Client: My target is a lipoyl-binding domain-containing protein from Brevibacillus: MGLRYDVISPFAGAIERILFRTGERVHEGEVIFTLVDGQKSIDILAPVSGIIDAVEVERGDLVIASMILASIMLRYECERT

The starting antibody Fv is: VH: QVQLVQSGAEVKKPGSSVKVSCKASGYPIKHMEISWVRQAPGQGLEYLGYIVALYDFTNYNDKFKGRVTITADKSTSTAYMELSSLRSEDTAVYYCARIPIYKKLRLSIVWGQGTMVTVSS VL: DVVMTQSPLSLPVTLGQPASISCRSSQSLRLNKDNTILYWFQQRPGQSPRRLIYKISNRQSGVPDRFSGSGSGTDFTLKISRVEAEDVGVYYCMQALSDILTFGQGTKLEIK

Modelled complex:
């Protein structure tokens, strides 16, 4: 069990690359997606370290600002709380 | 659950600036997009812009570009909107909001309580 | 910019009668075949706006079934089958396809 965090798109565009799959470990600041809007490309970074819980998009999908692209499950010590 | 609490009402002179705060609780602002919307008395809704706090990514309505600055302090879970070169036409209630756009649409939008900004000589 | 145009801007209605509000966008709001990013909001006097309808025709939880939305890529309609006193307020259409959200001018619904 852990806390779940959403990875959201900062702007409208298309998914160029997807660098992680569901079940993979990611560290905060690693690039999960690249997103393009025809003129600019931005790296979409992991907001926290954890396990990719879901990937909601495929390469080439059109997305809009605030759209959830993936989620990360934070692994931490639930039994100590 | 998620709440947005704004700073209090302000009275400003033309030509000055105002900075409105918006504190998020119940979910970290670092994982949110915060939108800013205003409504002049008796008028419709007008979008100013937004910030995606994780990236400090902002986008502004061209109408306000050059006068509006939106920022976030992730350590205090607080967003800010600053509007400069104030004019009487800027008199309005200013809202911060979390507006679910694509998924989780069954959930209500979370609005701040609004901040009245009055620009008068 | 995506321009949203509402008609009428003022809508006096007799209690129990239907009401219809039109909204037109300057460009298609279709993201993909299943999703058109058009919303309807209601703002009651003295309150913050609330979303009534998402993606053309889907009602938010708690919104009565007398509210319905319809339309296509650029032309949209909100209908109230039987207006009640609590329906007084201003109604806005809004697009969220672009990064900058834009609203229609608002339609003020009043009981006459």

What is the site like?

Consultant: Numbering each chain sequentially, the target offers hydrophobic loop surfaces around Pro10, Phe11, Pro47 and Ile64 to Ile68, alongside acidic Asp6, Glu28 and Glu56. Nothing here has been made or tested; structures and outcomes alike are predictions. Each step is compared with the reference, the best design so far.

Client: Heavy-chain Val52 touches target Ile8 and Pro10; heavy-chain Tyr55 touches target Pro10, Ile44 and Leu45, hydrogen-bonding to Leu45's backbone. What would you anticipate from Val52→Lys with Tyr55→Phe?

Consultant: A large predicted decline, with no reliable pose. Lysine probably buries a charge against nonpolar residues, while phenylalanine lacks the hydrogen-bonding hydroxyl.

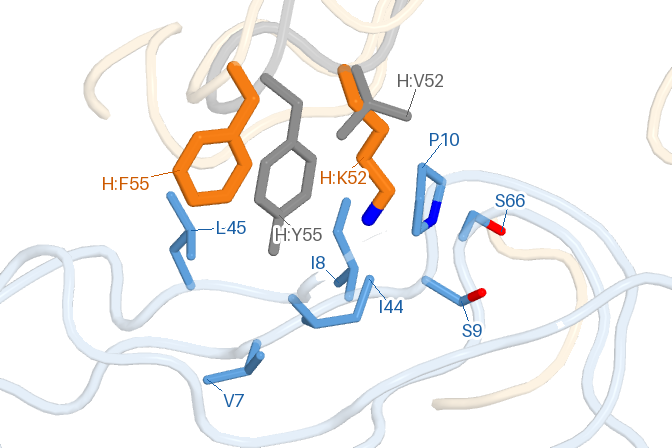
Heavy-chain Val52→Lys and Tyr55→Phe on the reference pose, old side chains gray and new orange, with target residues including Ile8, Pro10 and Leu45 blue. Dashes in these pictures mark polar contacts in a single prediction; only those that persist from model to model count as bonds in the text.

Client: Light-chain Ala96 grazes target Ile64. Assume Ala96→Met comes with heavy-chain Tyr55→Glu, at the Leu45 contact. Is binding predicted to drop?

Consultant: Yes, sharply, and the pose is uncertain. Glutamate may be a poor substitute for a ring covering hydrophobic surface, though methionine could contribute.

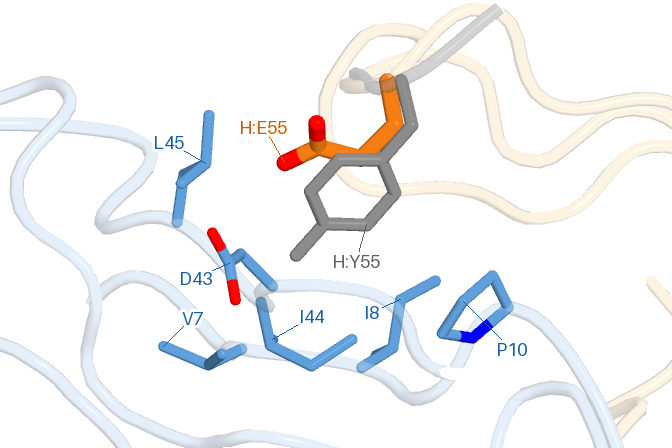
Heavy-chain Tyr55→Glu on the reference pose, near target Pro10 and Leu45.

Client: Heavy-chain Tyr50 hydrogen-bonds to target Pro10's backbone and touches Ala65; heavy-chain Phe57 covers target Pro10 and Phe11. Evaluate Tyr50→Leu with Phe57→Asp.

Consultant: It probably underperforms the reference by far. No dependable pose emerges, plausibly because two rings around target Pro10 disappear.

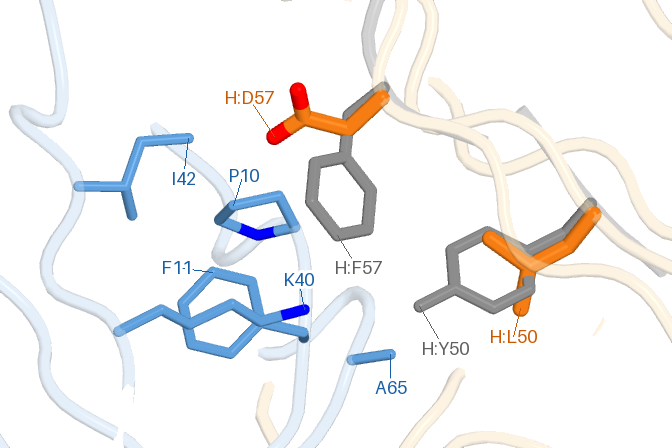
Heavy-chain Tyr50→Leu and Phe57→Asp on the reference pose, near target Pro10 and Phe11.

Client: Heavy-chain Leu54 rests on target Pro47. Would Leu54→Trp with the same Tyr50→Leu bind weaker or stronger?

Consultant: Weaker, most likely, with the predicted placement unclear. Losing the tyrosine's hydrogen bond or adding tryptophan's bulk could explain it.

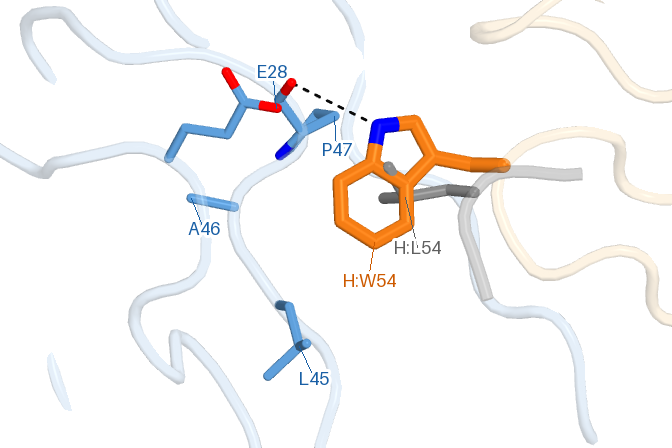
Heavy-chain Leu54→Trp near target Leu45 and Pro47.

Client: Light-chain Leu31 and Ile37 both touch target Ile64, and Leu31 also meets target Leu62. Would Leu31→Lys with Ile37→Asp bind better or worse?

Consultant: Far worse, predictions say, without a trustworthy pose. Charged groups probably shed water at a cost this hydrophobic patch cannot repay.

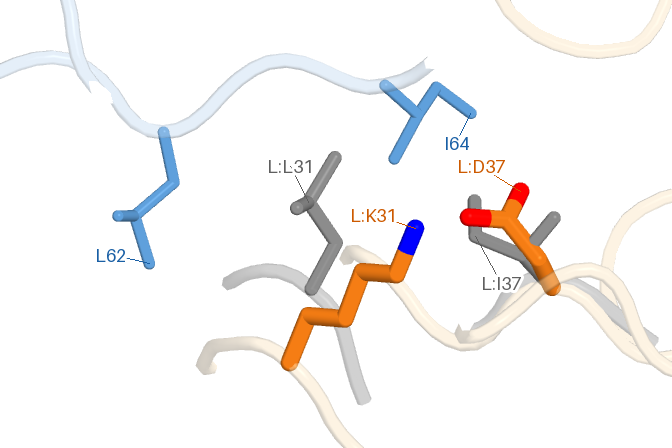
Light-chain Leu31→Lys and Ile37→Asp on the reference pose, near target Leu62 and Ile64.

Client: Heavy-chain Tyr27 brushes target Arg4, Tyr5 and Asp6. Say what Tyr27→Arg does alongside heavy-chain Leu54→Lys, at the Pro47 contact.

Consultant: The modelled interaction loosens greatly, leaving no clear pose. Arginine may repel target Arg4, and lysine may suit nonpolar Pro47 poorly.

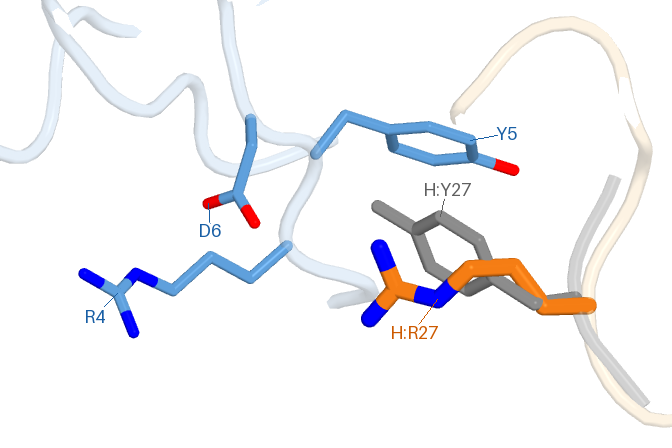
Heavy-chain Tyr27→Arg on the reference pose, near target Arg4, Tyr5 and Asp6.

Client: Light-chain Asp99 touches target Phe11 and hydrogen-bonds to Ala12's backbone. What do you expect from Asp99→Met with light-chain Leu31→Met, beside target Leu62 and Ile64?

Consultant: A steep predicted decline. The pose is unresolved, but methionine presumably cannot replace aspartate's hydrogen bond.

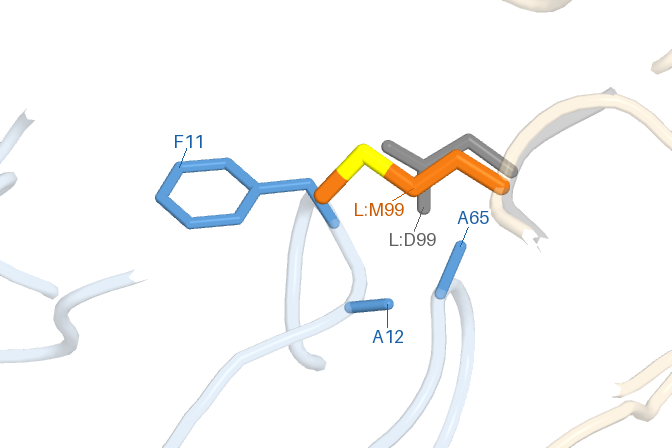
Light-chain Asp99→Met on the reference pose, near target Phe11 and Ala12.

Client: Light-chain Leu97 skims target Ala12 and Ile64. With Leu97→Phe and light-chain Asp99→Glu, is binding predicted to drop?

Consultant: Yes, heavily, with no convincing pose. The charge is preserved, so glutamate's extra length or phenylalanine's bulk may be responsible.

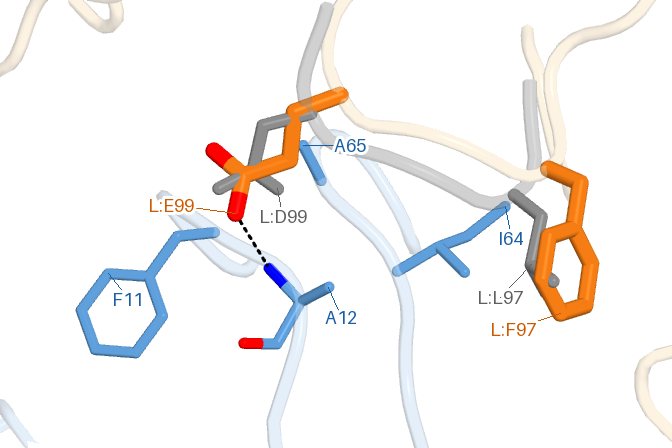
Light-chain Leu97→Phe and Asp99→Glu near target Phe11, Ala12 and Ile64.

Client: Heavy-chain Pro28 grazes target Tyr5. How does Pro28→Leu compare when paired with heavy-chain Leu54→Ile, against target Pro47?

Consultant: It probably matches the reference. Leu28 makes no lasting contact, and heavy-chain Lys30 loses its salt bridge to target Glu28. Ile54 still covers Pro47, suggesting a similar aliphatic side chain suffices.

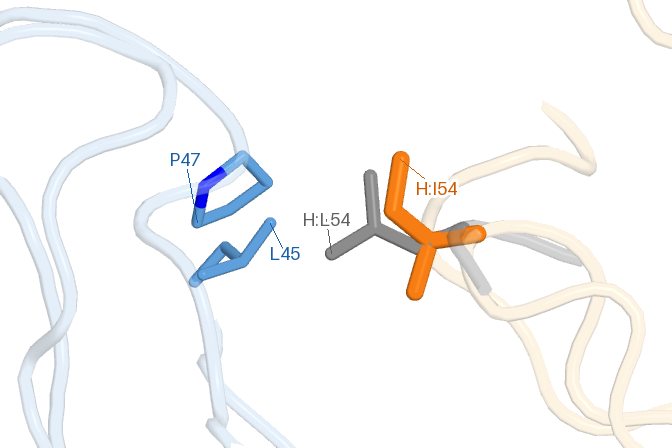
Heavy-chain Leu54→Ile near target Leu45 and Pro47.

Client: Heavy-chain Tyr102 touches target Met67, and heavy-chain Lys103 forms a salt bridge with target Glu56. Is Tyr102→Ile with Lys103→Arg weaker or stronger?

Consultant: Probably neither; predicted binding is roughly equal. Ile102 meets target Ile64 and Met67, while Arg103 keeps the bridge and reaches target Ile68. Heavy-chain Tyr55 loses its packing against target Leu45, perhaps offsetting those gains.

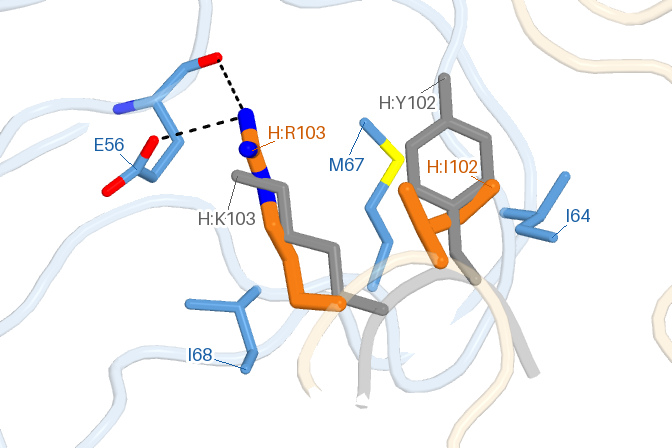
Heavy-chain Tyr102→Ile and Lys103→Arg near target Glu56, Ile64, Met67 and Ile68.

Client: Heavy-chain Glu33 touches target Ser66 and hydrogen-bonds to its backbone. I'm considering ordering Glu33→Leu with heavy-chain Phe57→Tyr, over target Pro10 and Phe11. Better or worse?

Consultant: Far better in predicted binding, so this becomes the reference. Leu33 lies against target Ala65 and Ser66; Tyr57 keeps the ring's contacts and adds target Lys40. Nonpolar packing may be worth more than a hydrogen bond from a partly buried charge, though neither replacement is isolated.

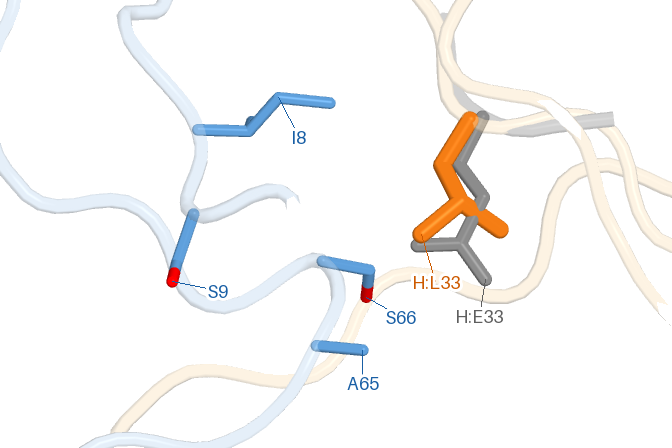
Heavy-chain Glu33→Leu near target Ala65 and Ser66.

Client: Back at the contacts with target Leu62 and Ile64, what do light-chain Leu31→Met and Ile37→Phe do?

Consultant: They loosen the predicted interaction. Met31 keeps target Leu62 but loses Ile64, while Phe37 touches target Ile64 and Met67. Shape seems to matter here as well as hydrophobicity.

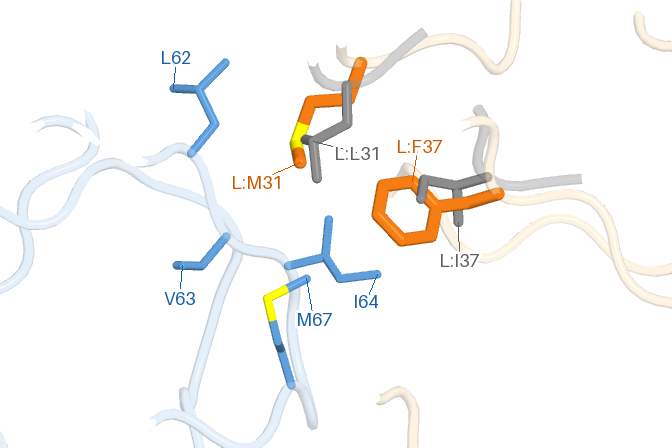
Light-chain Leu31→Met and Ile37→Phe near target Leu62, Ile64 and Met67.

Client: What would you anticipate from light-chain Leu97→Trp and Asp99→Ile, both at contacts with target Ala12?

Consultant: A large predicted decline, with no settled pose. Isoleucine's side chain cannot hydrogen-bond, and tryptophan may crowd the loop.

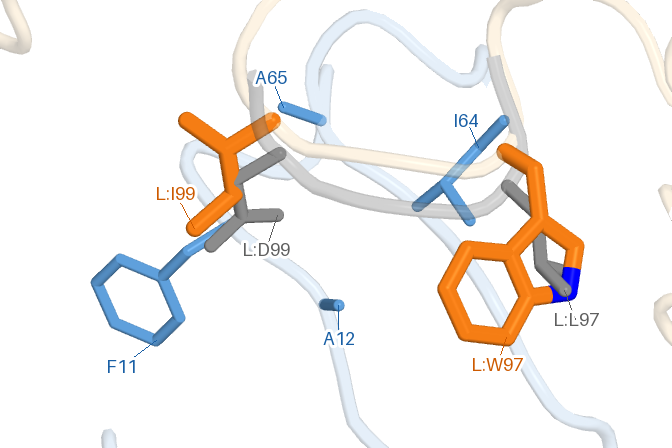
Light-chain Leu97→Trp and Asp99→Ile near target Phe11, Ala12 and Ile64.

Client: Heavy-chain Tyr57 meets target Pro10, Phe11 and Lys40; heavy-chain Tyr102 now only grazes target Met67. With Tyr57→Phe and Tyr102→Asp, is binding predicted to drop?

Consultant: No, it's predicted to stay level. Phe57 loses only Lys40, Asp102 touches target Ile68, and heavy-chain Ile101 gains target Ser66. This hints that the hydroxyl at 57 is dispensable, unless Asp102 compensates. The reference stands.

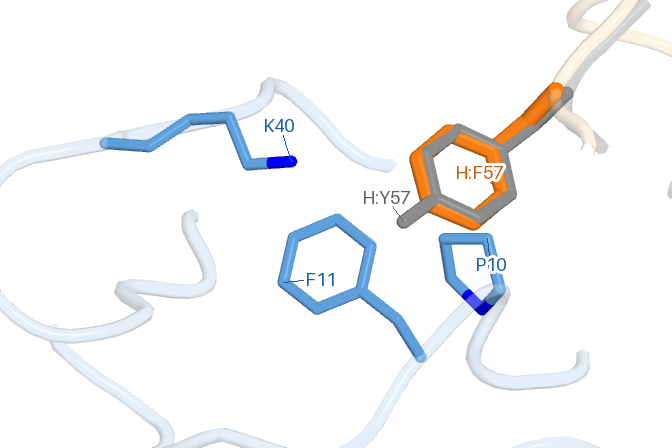
Heavy-chain Tyr57→Phe near target Pro10, Phe11 and Lys40.

Client: Heavy-chain Pro100 has no consistent target contact. Evaluate Pro100→Glu with that same Tyr102→Asp.

Consultant: It probably outperforms the reference, and takes its place. Glu100 touches target Asp6, Ile8 and Ile68, despite sharing Asp6's charge; Asp102 only brushes target Met67 and Ile68. Heavy-chain Ile101 gains packing against target Ser66 and backbone-to-backbone hydrogen bonds with Ser66 and Ile68. Removing proline may free the loop to pair this way, although Asp102 could help.

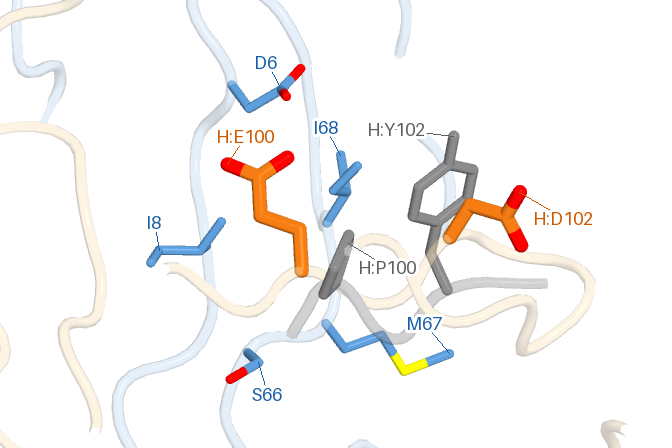
Heavy-chain Pro100→Glu and Tyr102→Asp near target Asp6, Ser66 and Ile68.

Client: Heavy-chain Tyr27 now touches target Tyr5 and hydrogen-bonds to Asp6's backbone; heavy-chain His31 meets target Tyr5 and Pro47. Is Tyr27→Val with His31→Leu weaker or stronger?

Consultant: Roughly equal, by prediction, so neither is kept. Both touch target Tyr5, and Leu31 retains Pro47, which apparently suffices. The hydrogen bond goes, as do heavy-chain Pro28's contact with target Tyr5 and heavy-chain Tyr57's with target Lys40.

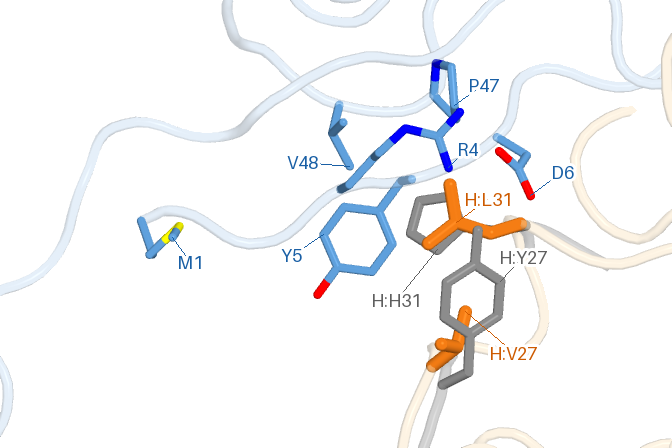
Heavy-chain Tyr27→Val and His31→Leu near target Tyr5, Asp6 and Pro47.

Client: Heavy-chain Leu33 touches target Ala65 and Ser66, and heavy-chain Ile99's backbone hydrogen-bonds to that serine. If I order Leu33→Tyr with Ile99→Leu, is binding better or worse?

Consultant: Neither; it's expected to be about the same. Tyr33 keeps both contacts, suggesting room for a ring, while Leu99 only grazes Ser66. Heavy-chain Tyr55 gains target Ile44, but heavy-chain Lys30 loses its hydrogen bond to target Pro47, and heavy-chain Ile101 its packing against Ser66.

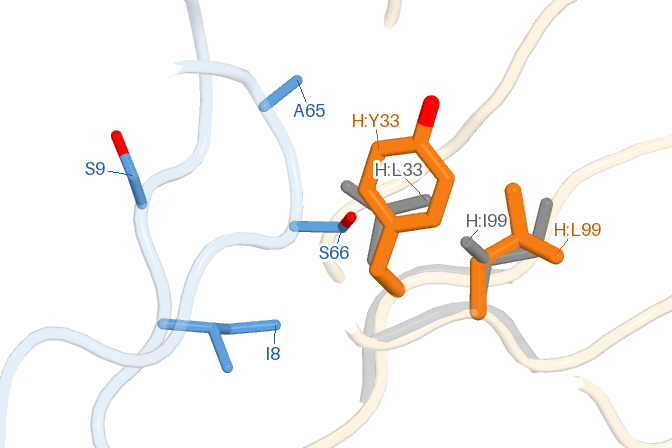
Heavy-chain Leu33→Tyr and Ile99→Leu near target Ala65 and Ser66.

Client: Which design ranks best overall?

Consultant: The one carrying heavy-chain Glu33→Leu, Phe57→Tyr, Pro100→Glu and Tyr102→Asp, predicted to bind far better than the start, with a confidently modelled interface: VH: QVQLVQSGAEVKKPGSSVKVSCKASGYPIKHMLISWVRQAPGQGLEYLGYIVALYDYTNYNDKFKGRVTITADKSTSTAYMELSSLRSEDTAVYYCARIEIDKKLRLSIVWGQGTMVTVSS VL: DVVMTQSPLSLPVTLGQPASISCRSSQSLRLNKDNTILYWFQQRPGQSPRRLIYKISNRQSGVPDRFSGSGSGTDFTLKISRVEAEDVGVYYCMQALSDILTFGQGTKLEIK

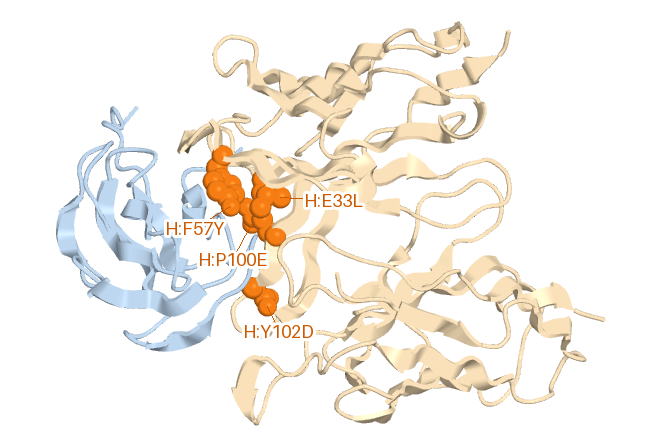
The final complex, target pale blue and binder pale orange, with side chains differing from the start as orange spheres.

Client: What does this target want from a binder?

Consultant: The predictions favor hydrophobic packing secured by hydrogen bonds to the target's backbone, though paired replacements make individual preferences tentative. Around target Pro10, Phe11 and Leu45, that means heavy-chain Tyr50, Val52, Tyr55 and an aromatic ring at 57. They also favor heavy-chain leucine or isoleucine at 54 against target Pro47, leucine or tyrosine at 33 against target Ala65 and Ser66, and a positive charge at 103 for target Glu56. Heavy-chain Glu100 with Asp102 accompanies backbone pairing to target Ser66 and Ile68.

On the light chain, they favor branched Leu31 and Ile37 at target Ile64, and Asp99 at target Ala12. Variants fare poorly when they put charges at heavy-chain 52, 54, 55 or 57 or light-chain 31 and 37, replace heavy-chain Tyr50, or change light-chain Asp99, with or without a bulky ring at light-chain 97.